Side-chain swaps in a nanobody against an Endomicrobium DUF721 protein

The starting design was a 122-residue nanobody that sat against a helical surface of its target, a DUF721 domain-containing protein from Endomicrobium. Every structure and binding outcome here was a computer prediction, and none was measured in an experiment.

Target sequence: MSWTRSEEIISLLKKNLGLDEDFFTIRKIWEKEIGIGGTEIYGYKSGTIFVQTQSSAASFELTARKKEIIKKLNQYIGSSKIKNIKVKIK

Starting nanobody: QVQLAESGGGLVQAGGSLRLSCAASGRDANIDTMGWFRQAPGKERDFVAGINLEDGEYYYADSVKGRFTITRDNYKNTLYLQMDSLKPEDTAVYYCKGYVDDGHGYLYGDVWGQGTLVTVSS

Co-folded model of the target and the binder:
């Protein structure tokens, strides 16, 4: 089945915004398995997960456990494509 | 195994200052990430301040920003918390926490000190 032009444009925009299938897979695993309260993934691009939080406590904990979290996520997705996590306080 | 020992707690008047110390001892695992937490009576242990030396980032709870300063002396392997403009609501047992890793950035475990009591009277 071929894509329509509007569906192709929407897919390209999602990819440029970091909202592709990898993003939604990673977000699902994050919500289920990582469990640091008050955090939300808002993007994934070029191996980097973008996370926002309203809490310095959550930001500190994420940074302290960054490499452990990346290893766990990569284990769940069966690859090594996740390289980094960047955190911002909203 | 790493051990943490806090000191510097005591009784102080509101508006006063205290400096807490957390000395790390024992066989070293890498501890580049350390923080201060506090527990008031009947409450859960809350985050106060943290430091990650790998990225040079400092973290503060909103309730202490501008009043507390976290620093670390790597030569003495000691974490400090300078507490200025103290308020009665700062009364708590203050705990030092170390995030011990395996030398590759994967956490090996968490280490807590025994705690030091800070009482701020009005």

Residues are numbered sequentially along each chain, not by an antibody scheme. The nanobody's Thr33, Phe47, Tyr59 and Tyr99 gathered around the target's Phe60. Its Asn52 and Tyr59 met Thr63, and the backbone of its Tyr60 hydrogen-bonded to Ser56. From the CDR3 loop, Tyr99 hydrogen-bonded to the target's Glu61, Tyr106 lay against Lys67 and Lys71, and Leu107, Asp110 and Lys97 were close to Arg65.

Each variant was compared with the parent sequence, meaning the best design up to that point. All swaps were in the nanobody.

1. T33V/G35Y/K97R was predicted to impair binding severely. Thr33 in CDR1 had rested on the target's Phe60 and Ala64, Gly35 had grazed Phe60, and Lys97 had been near Arg65. The variant could not be placed reliably on the target. A tyrosine replacing glycine may have crowded Phe60, though the effects of the swaps could not be separated.

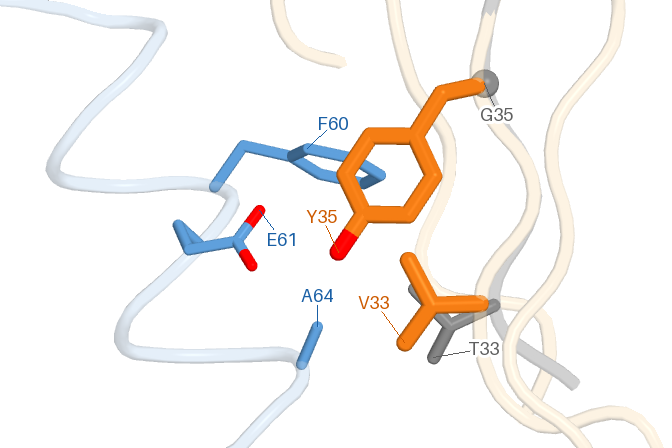
T33V/G35Y laid onto the parent's pose near Phe60, Glu61 and Ala64, with old side chains gray, new ones orange and target residues blue. Each close-up shows one of several predicted models, with close polar atoms joined by dashes; the description keeps to bonds found in a majority of the models.

2. G105T/Y108I, in CDR3, was predicted to improve binding. Tyr108 had made no lasting contact, whereas Ile108 nestled against the target's Arg65 and Glu68 and hydrogen-bonded to Arg65 through its backbone. Thr105 added a backbone bond to Lys71. The nanobody's Asp101 gained a salt bridge to Lys67, and Tyr99 reached Arg65 as Leu107 left it. Both new residues branch at the beta carbon, which restricts the backbone and may have steadied the loop. This variant became the parent sequence.

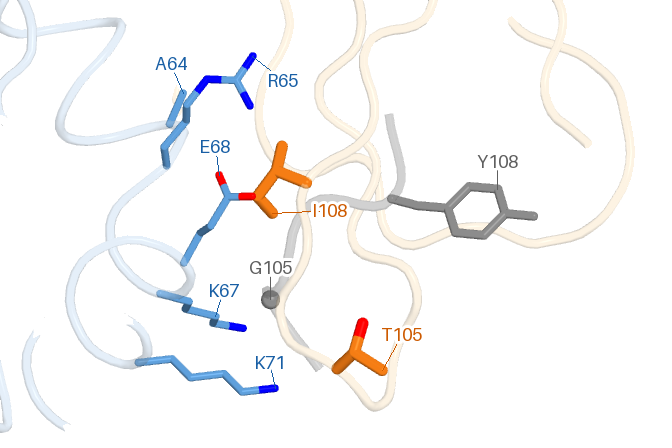
G105T/Y108I beside the target's Arg65, Lys67, Glu68 and Lys71.

3. With E57K/D101Y, the nanobody was expected to be a weaker binder. Position 57 in CDR2 stayed clear of the target with either charge. Tyr101 traded the salt bridge to Lys67 for a hydrogen bond to the backbone of Ala64. Thr105 also lost its bond to Lys71 and Ile108 its packing, suggesting that the large ring had shifted the loop.

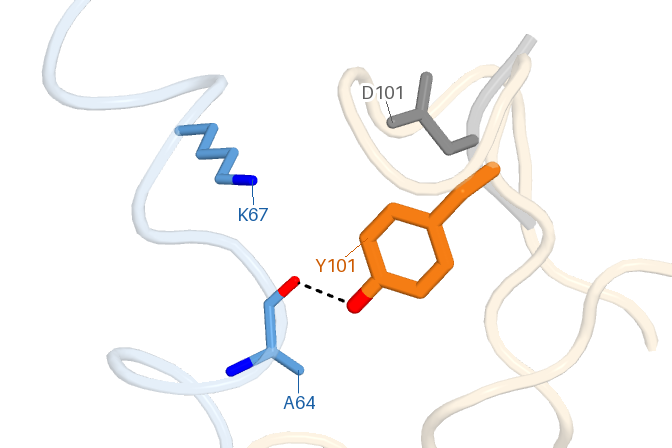
D101Y with the target's Ala64 and Lys67.

4. N52M/D101Y was predicted to impair binding sharply. In CDR2, Met52 spread over the target's Phe60, Thr63 and Ala64, where Asn52 had only brushed Thr63 in the parent. However, Tyr101 again gave up the Lys67 salt bridge, while Thr33 lost Ala64, Tyr99 lost Arg65 and Thr105 lost Lys71. The added hydrophobic contact apparently did not offset these losses.

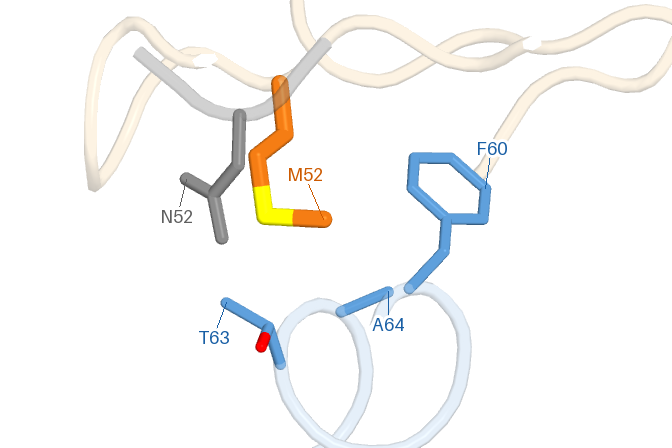
N52M with the target's Phe60, Thr63 and Ala64.

5. The combination N52M/E57K/D101Y was expected to be a weaker binder than the parent sequence. Met52 and Tyr101 behaved as in variant 4, and Lys57 stayed off the target, so the contacts did not explain why the setback was smaller. D101Y, shared by variants 3 to 5, was the likeliest culprit, although it was never tried alone.

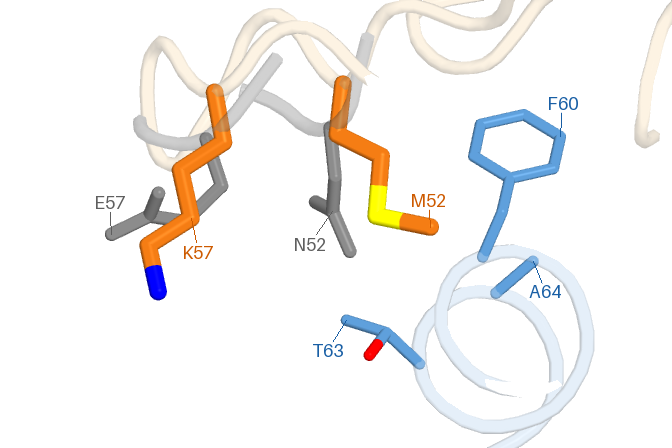
N52M/E57K, shown with the target's Phe60, Thr63 and Ala64.

6. D101E/T105D was predicted to impair binding. Glu101 kept the negative charge but, with its longer side chain, no longer engaged the target's Lys67. Asp105 took over that salt bridge and gave up the backbone bond to Lys71, while Tyr99 slipped off Arg65. The placement of the acid seemed to matter as well as its charge.

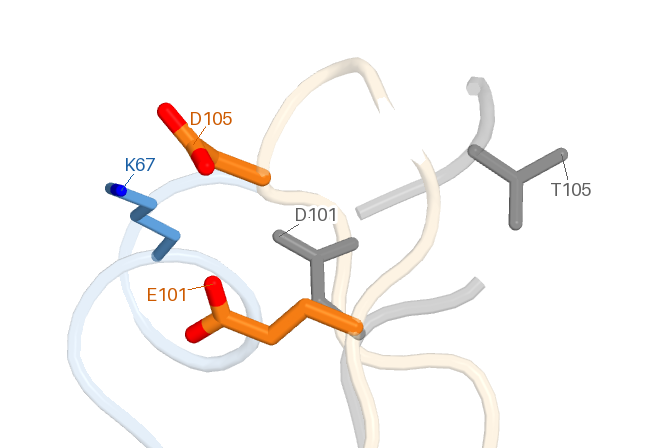
D101E/T105D around the target's Lys67, with the parent laid onto the new pose.

7. N52Y/L107R left predicted binding essentially unchanged. Tyr52 leaned on the target's Thr63 more fully than asparagine had, without extending to Phe60 or Ala64. Arg107 merely skimmed Glu68, as leucine had, and their opposite charges produced no salt bridge. The parent sequence was kept.

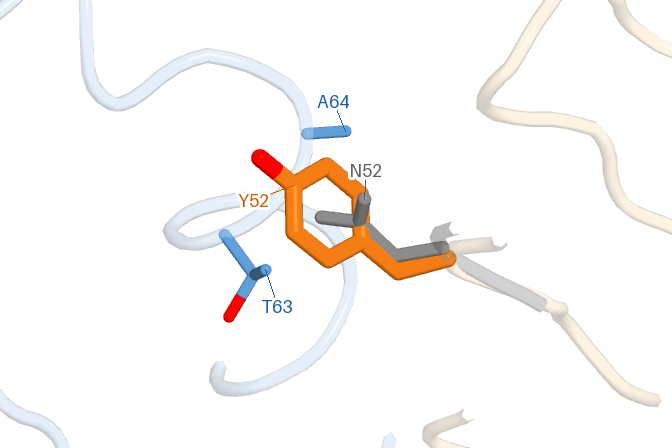
N52Y next to the target's Thr63 and Ala64.

8. D55S/K97H/I108Y was expected to be a much weaker binder. Ser55 in CDR2 lost a faint contact with the target's Thr63. His97 dropped the salt bridge that Lys97 made to Glu61 in the parent, and Tyr108 lay on Lys67 and Glu68 without the backbone bond to Arg65. Tyr99 abandoned Phe60 and Glu61 and hydrogen-bonded to Glu68 instead. This rearrangement of CDR3 probably cost more than was gained by removing the like charge near Arg65.

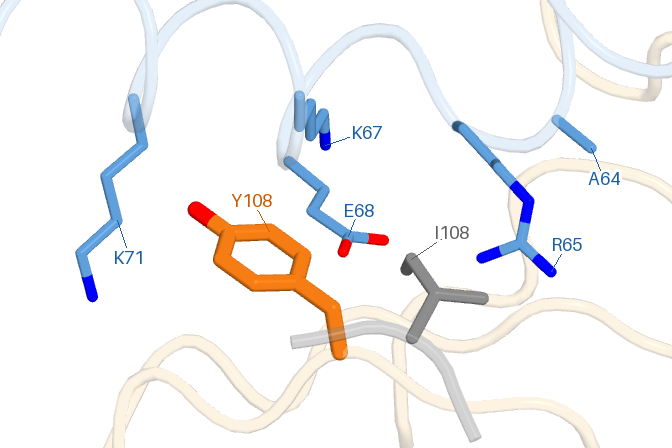
I108Y among the target's Arg65, Lys67 and Glu68.

9. T33A/N52M/Y106G was predicted to improve binding. The smaller Ala33 still touched the target's Phe60 and Ala64, and Met52 covered both along with Thr63. Gly106 gave up most of the tyrosine's contact with Lys67 and Lys71, but the nanobody's Asp32 gained a salt bridge to Lys67, and Ile108 gained a backbone bond to Glu68. Alanine may have made room for methionine, since Thr33 had lost Ala64 when Met52 was present in variants 4 and 5. The swaps were carried forward together as the new parent sequence.

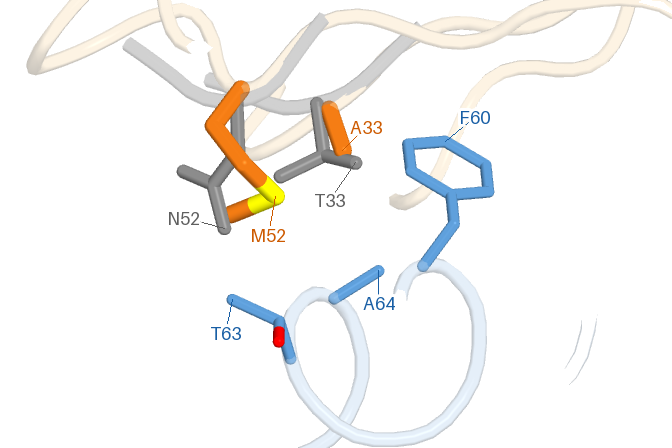
T33A/N52M against the target's Phe60, Thr63 and Ala64.

10. For D32E/Y59T, predicted binding stayed about the same. Glu32 in CDR1 preserved the salt bridge to the target's Lys67. Thr59 in CDR2 kept contact with Phe60 while exchanging Ser59 for Ser56, and Ile108 lost its bond to Glu68. An aromatic ring at position 59 appeared dispensable, but the variant did not replace the parent.

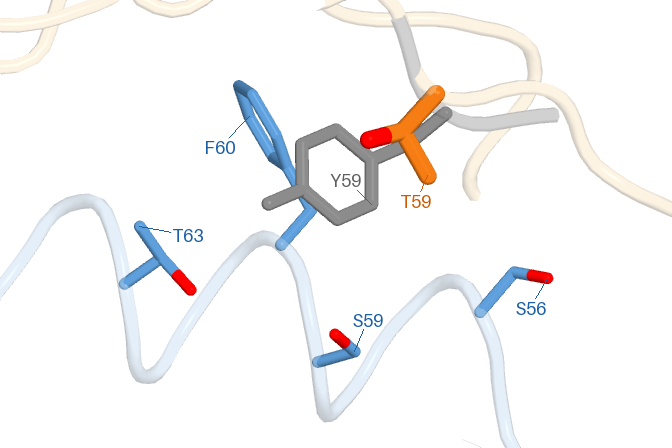
Y59T near the target's Ser56, Ser59, Phe60 and Thr63.

11. Y59W/D110Q was expected to be neither a stronger nor a weaker binder. The broad Trp59 ring spanned the target's Ser56, Ser59, Phe60 and Thr63 and hydrogen-bonded to Ser59. Neutral Gln110 in CDR3 lost the salt bridge to Arg65, and Ile108 lost its backbone bonds to Arg65 and Glu68. Gains and losses may have cancelled, and the parent sequence stayed.

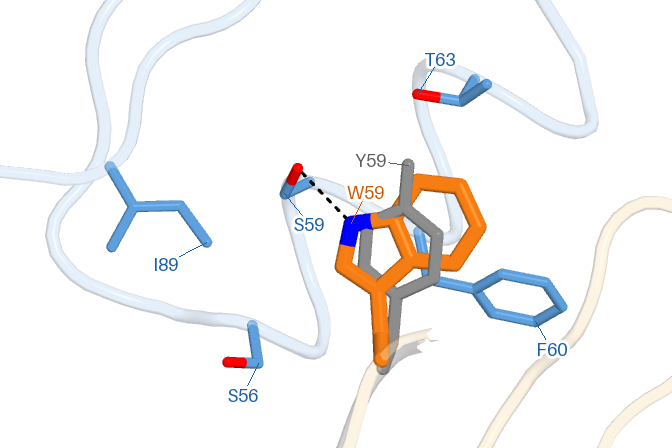
Y59W with the target's Ser56, Ser59, Phe60 and Thr63.

12. Y59F/K97R/D101N made no appreciable difference to predicted binding. Phe59 kept the tyrosine's contacts and added the target's Thr63, and Arg97 preserved the Glu61 salt bridge, making K97R a less likely cause of the outcome in variant 1. Asn101 only grazed Lys67, Asp32 lost its bridge to that lysine, and Ile108 lost its bond to Arg65. Asparagine resembles aspartate in shape, so a short polar side chain may have mattered more at position 101 than charge. The parent was retained.

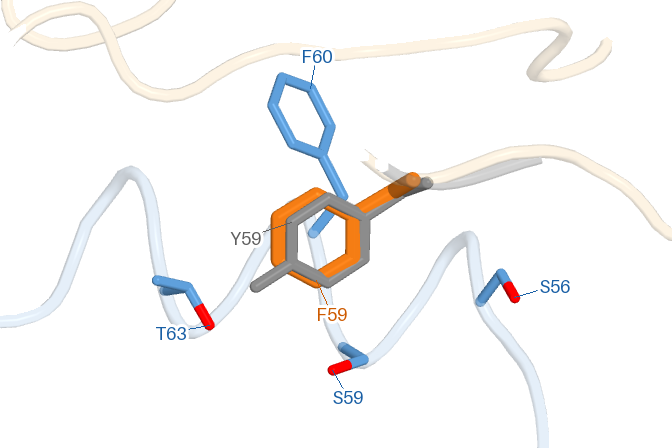
Y59F beside the target's Ser59, Phe60 and Thr63.

13. Y99D/D101L was predicted to impair binding drastically. No dependable model of the complex emerged. In the parent, Tyr99 had lain across the target's Phe60, Glu61, Ala64 and Arg65. Aspartate would remove that broad surface and put a negative charge near Glu61, while Leu101 could not form the salt bridge to Lys67. Either could have contributed.

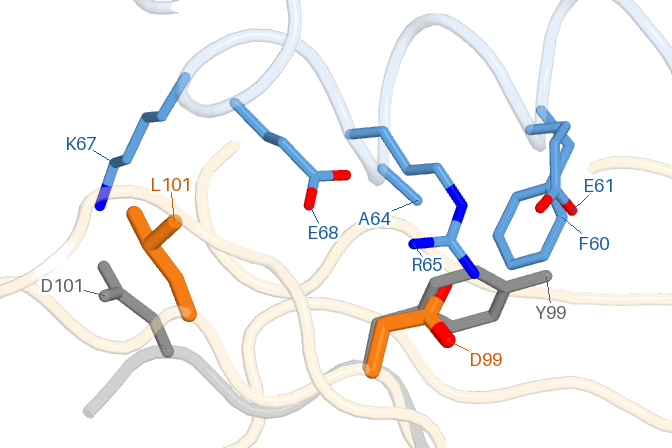
Y99D/D101L laid onto the parent's pose, with the target's Phe60, Glu61, Ala64, Arg65 and Lys67.

14. The CDR1 pair D32E/A33F was expected to be a far weaker binder. Its position on the target was too uncertain to assign contacts. Since Glu32 had been tolerated in variant 10, suspicion fell on Phe33, whose ring probably could not fit where alanine had tucked against the target's Phe60 and Ala64.

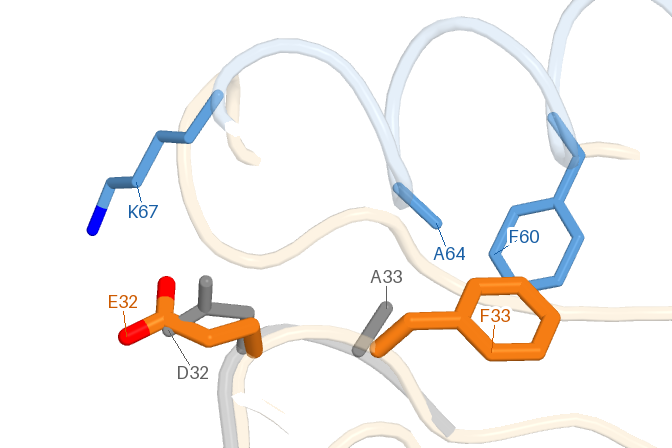
D32E/A33F laid onto the parent's pose near the target's Phe60, Ala64 and Lys67.

15. M52L/I108A was predicted to impair binding. Leu52 reached the same target residues as methionine: Phe60, Thr63 and Ala64. Ala108, however, kept only a light touch on Glu68 and lost the backbone bonds to Arg65 and Glu68. That pointed to position 108, where the side chain may have helped hold the backbone in place.

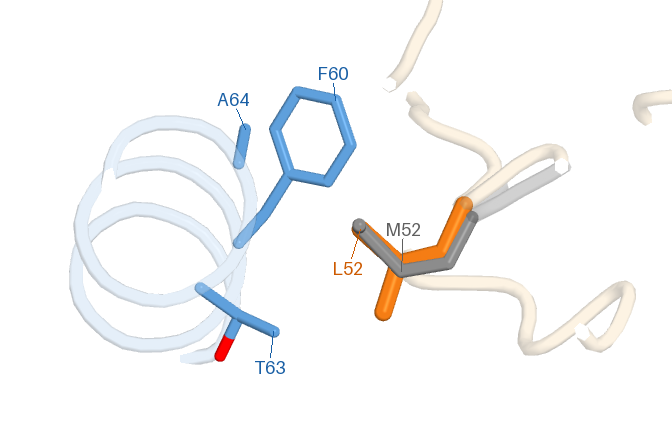
M52L against the target's Phe60, Thr63 and Ala64.

16. A weaker binder was expected from I51V/Y99F/I108L. Val51 in CDR2 remained marginal to the target's Phe60. Phe99 kept most of the ring contacts but, lacking a hydroxyl, lost Glu61, and Lys97 lost its salt bridge to the same residue. Leu108, which branches farther from the backbone than isoleucine, sat loosely and made neither backbone bond. Both CDR3 swaps were plausible causes.

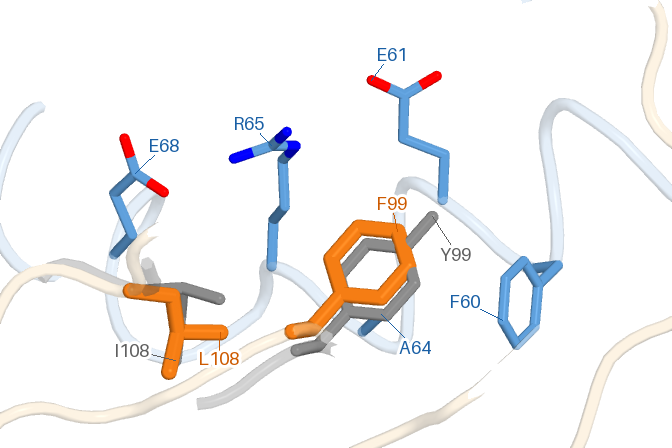
Y99F/I108L with the target's Phe60, Glu61, Ala64, Arg65 and Glu68.

17. E57K/L107R/I108T was predicted to leave binding much as it was. Lys57 again stayed away from the target, and Arg107 touched Glu68 more lightly than leucine had. Thr108 lay against Arg65 and Glu68 and retained the backbone bond to Glu68, though not the one to Arg65. Threonine shares isoleucine's beta branch, which may explain why it was tolerated. The parent sequence stood.

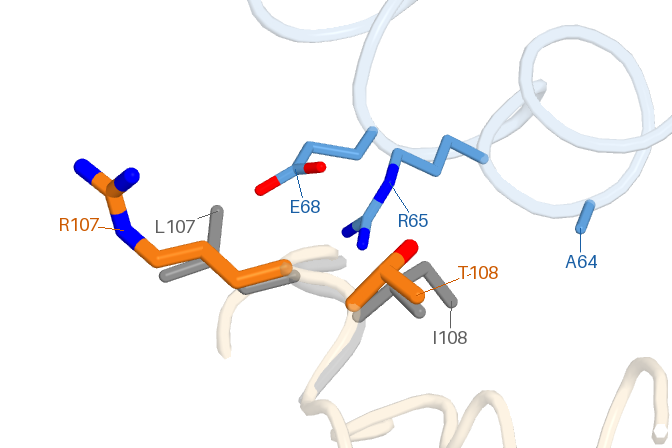
L107R/I108T near the target's Ala64, Arg65 and Glu68.

The best design overall was variant 9, carrying T33A/N52M/G105T/Y106G/Y108I. It was expected to be a much stronger binder than the starting design, although its modelled interface was only moderately certain.

Final nanobody: QVQLAESGGGLVQAGGSLRLSCAASGRDANIDAMGWFRQAPGKERDFVAGIMLEDGEYYYADSVKGRFTITRDNYKNTLYLQMDSLKPEDTAVYYCKGYVDDGHTGLIGDVWGQGTLVTVSS

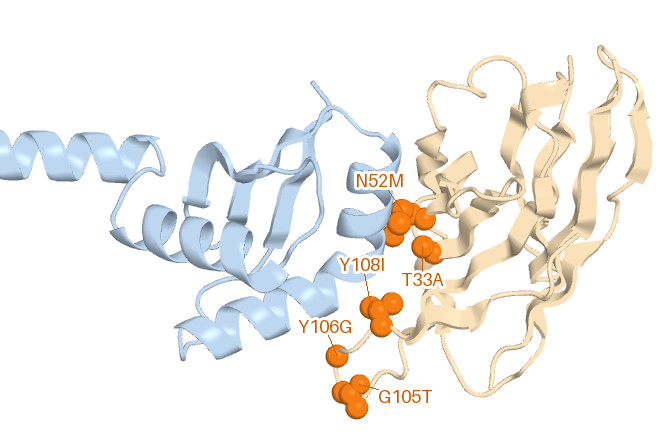
The final complex, with the target pale blue, the nanobody pale orange and the side chains that differ from the start as orange spheres.

The predictions favored a close, largely hydrophobic fit around the target's Phe60 and Ala64, supplied by a small residue at nanobody position 33, methionine at 52, the framework's Phe47 and tyrosine at 99. Tyr99 and a positive side chain at 97 also held the target's Glu61. Farther along, the predictions favored a short polar residue at 101 near Lys67 and a beta-branched one at 108 against Arg65 and Glu68. Asp32, Thr105 and Asp110 completed the contacts with Lys67, Lys71 and Arg65, while positions 59 and 107 tolerated varied side chains.

Because swaps always came in groups, the cautions were inferences too. The predictions argued against bulky rings at 33, 35 and 101, against replacing Tyr99, and against alanine, leucine or tyrosine at 108. New contacts tended to bring no predicted gain when CDR3 lost its hold on the target's helical face.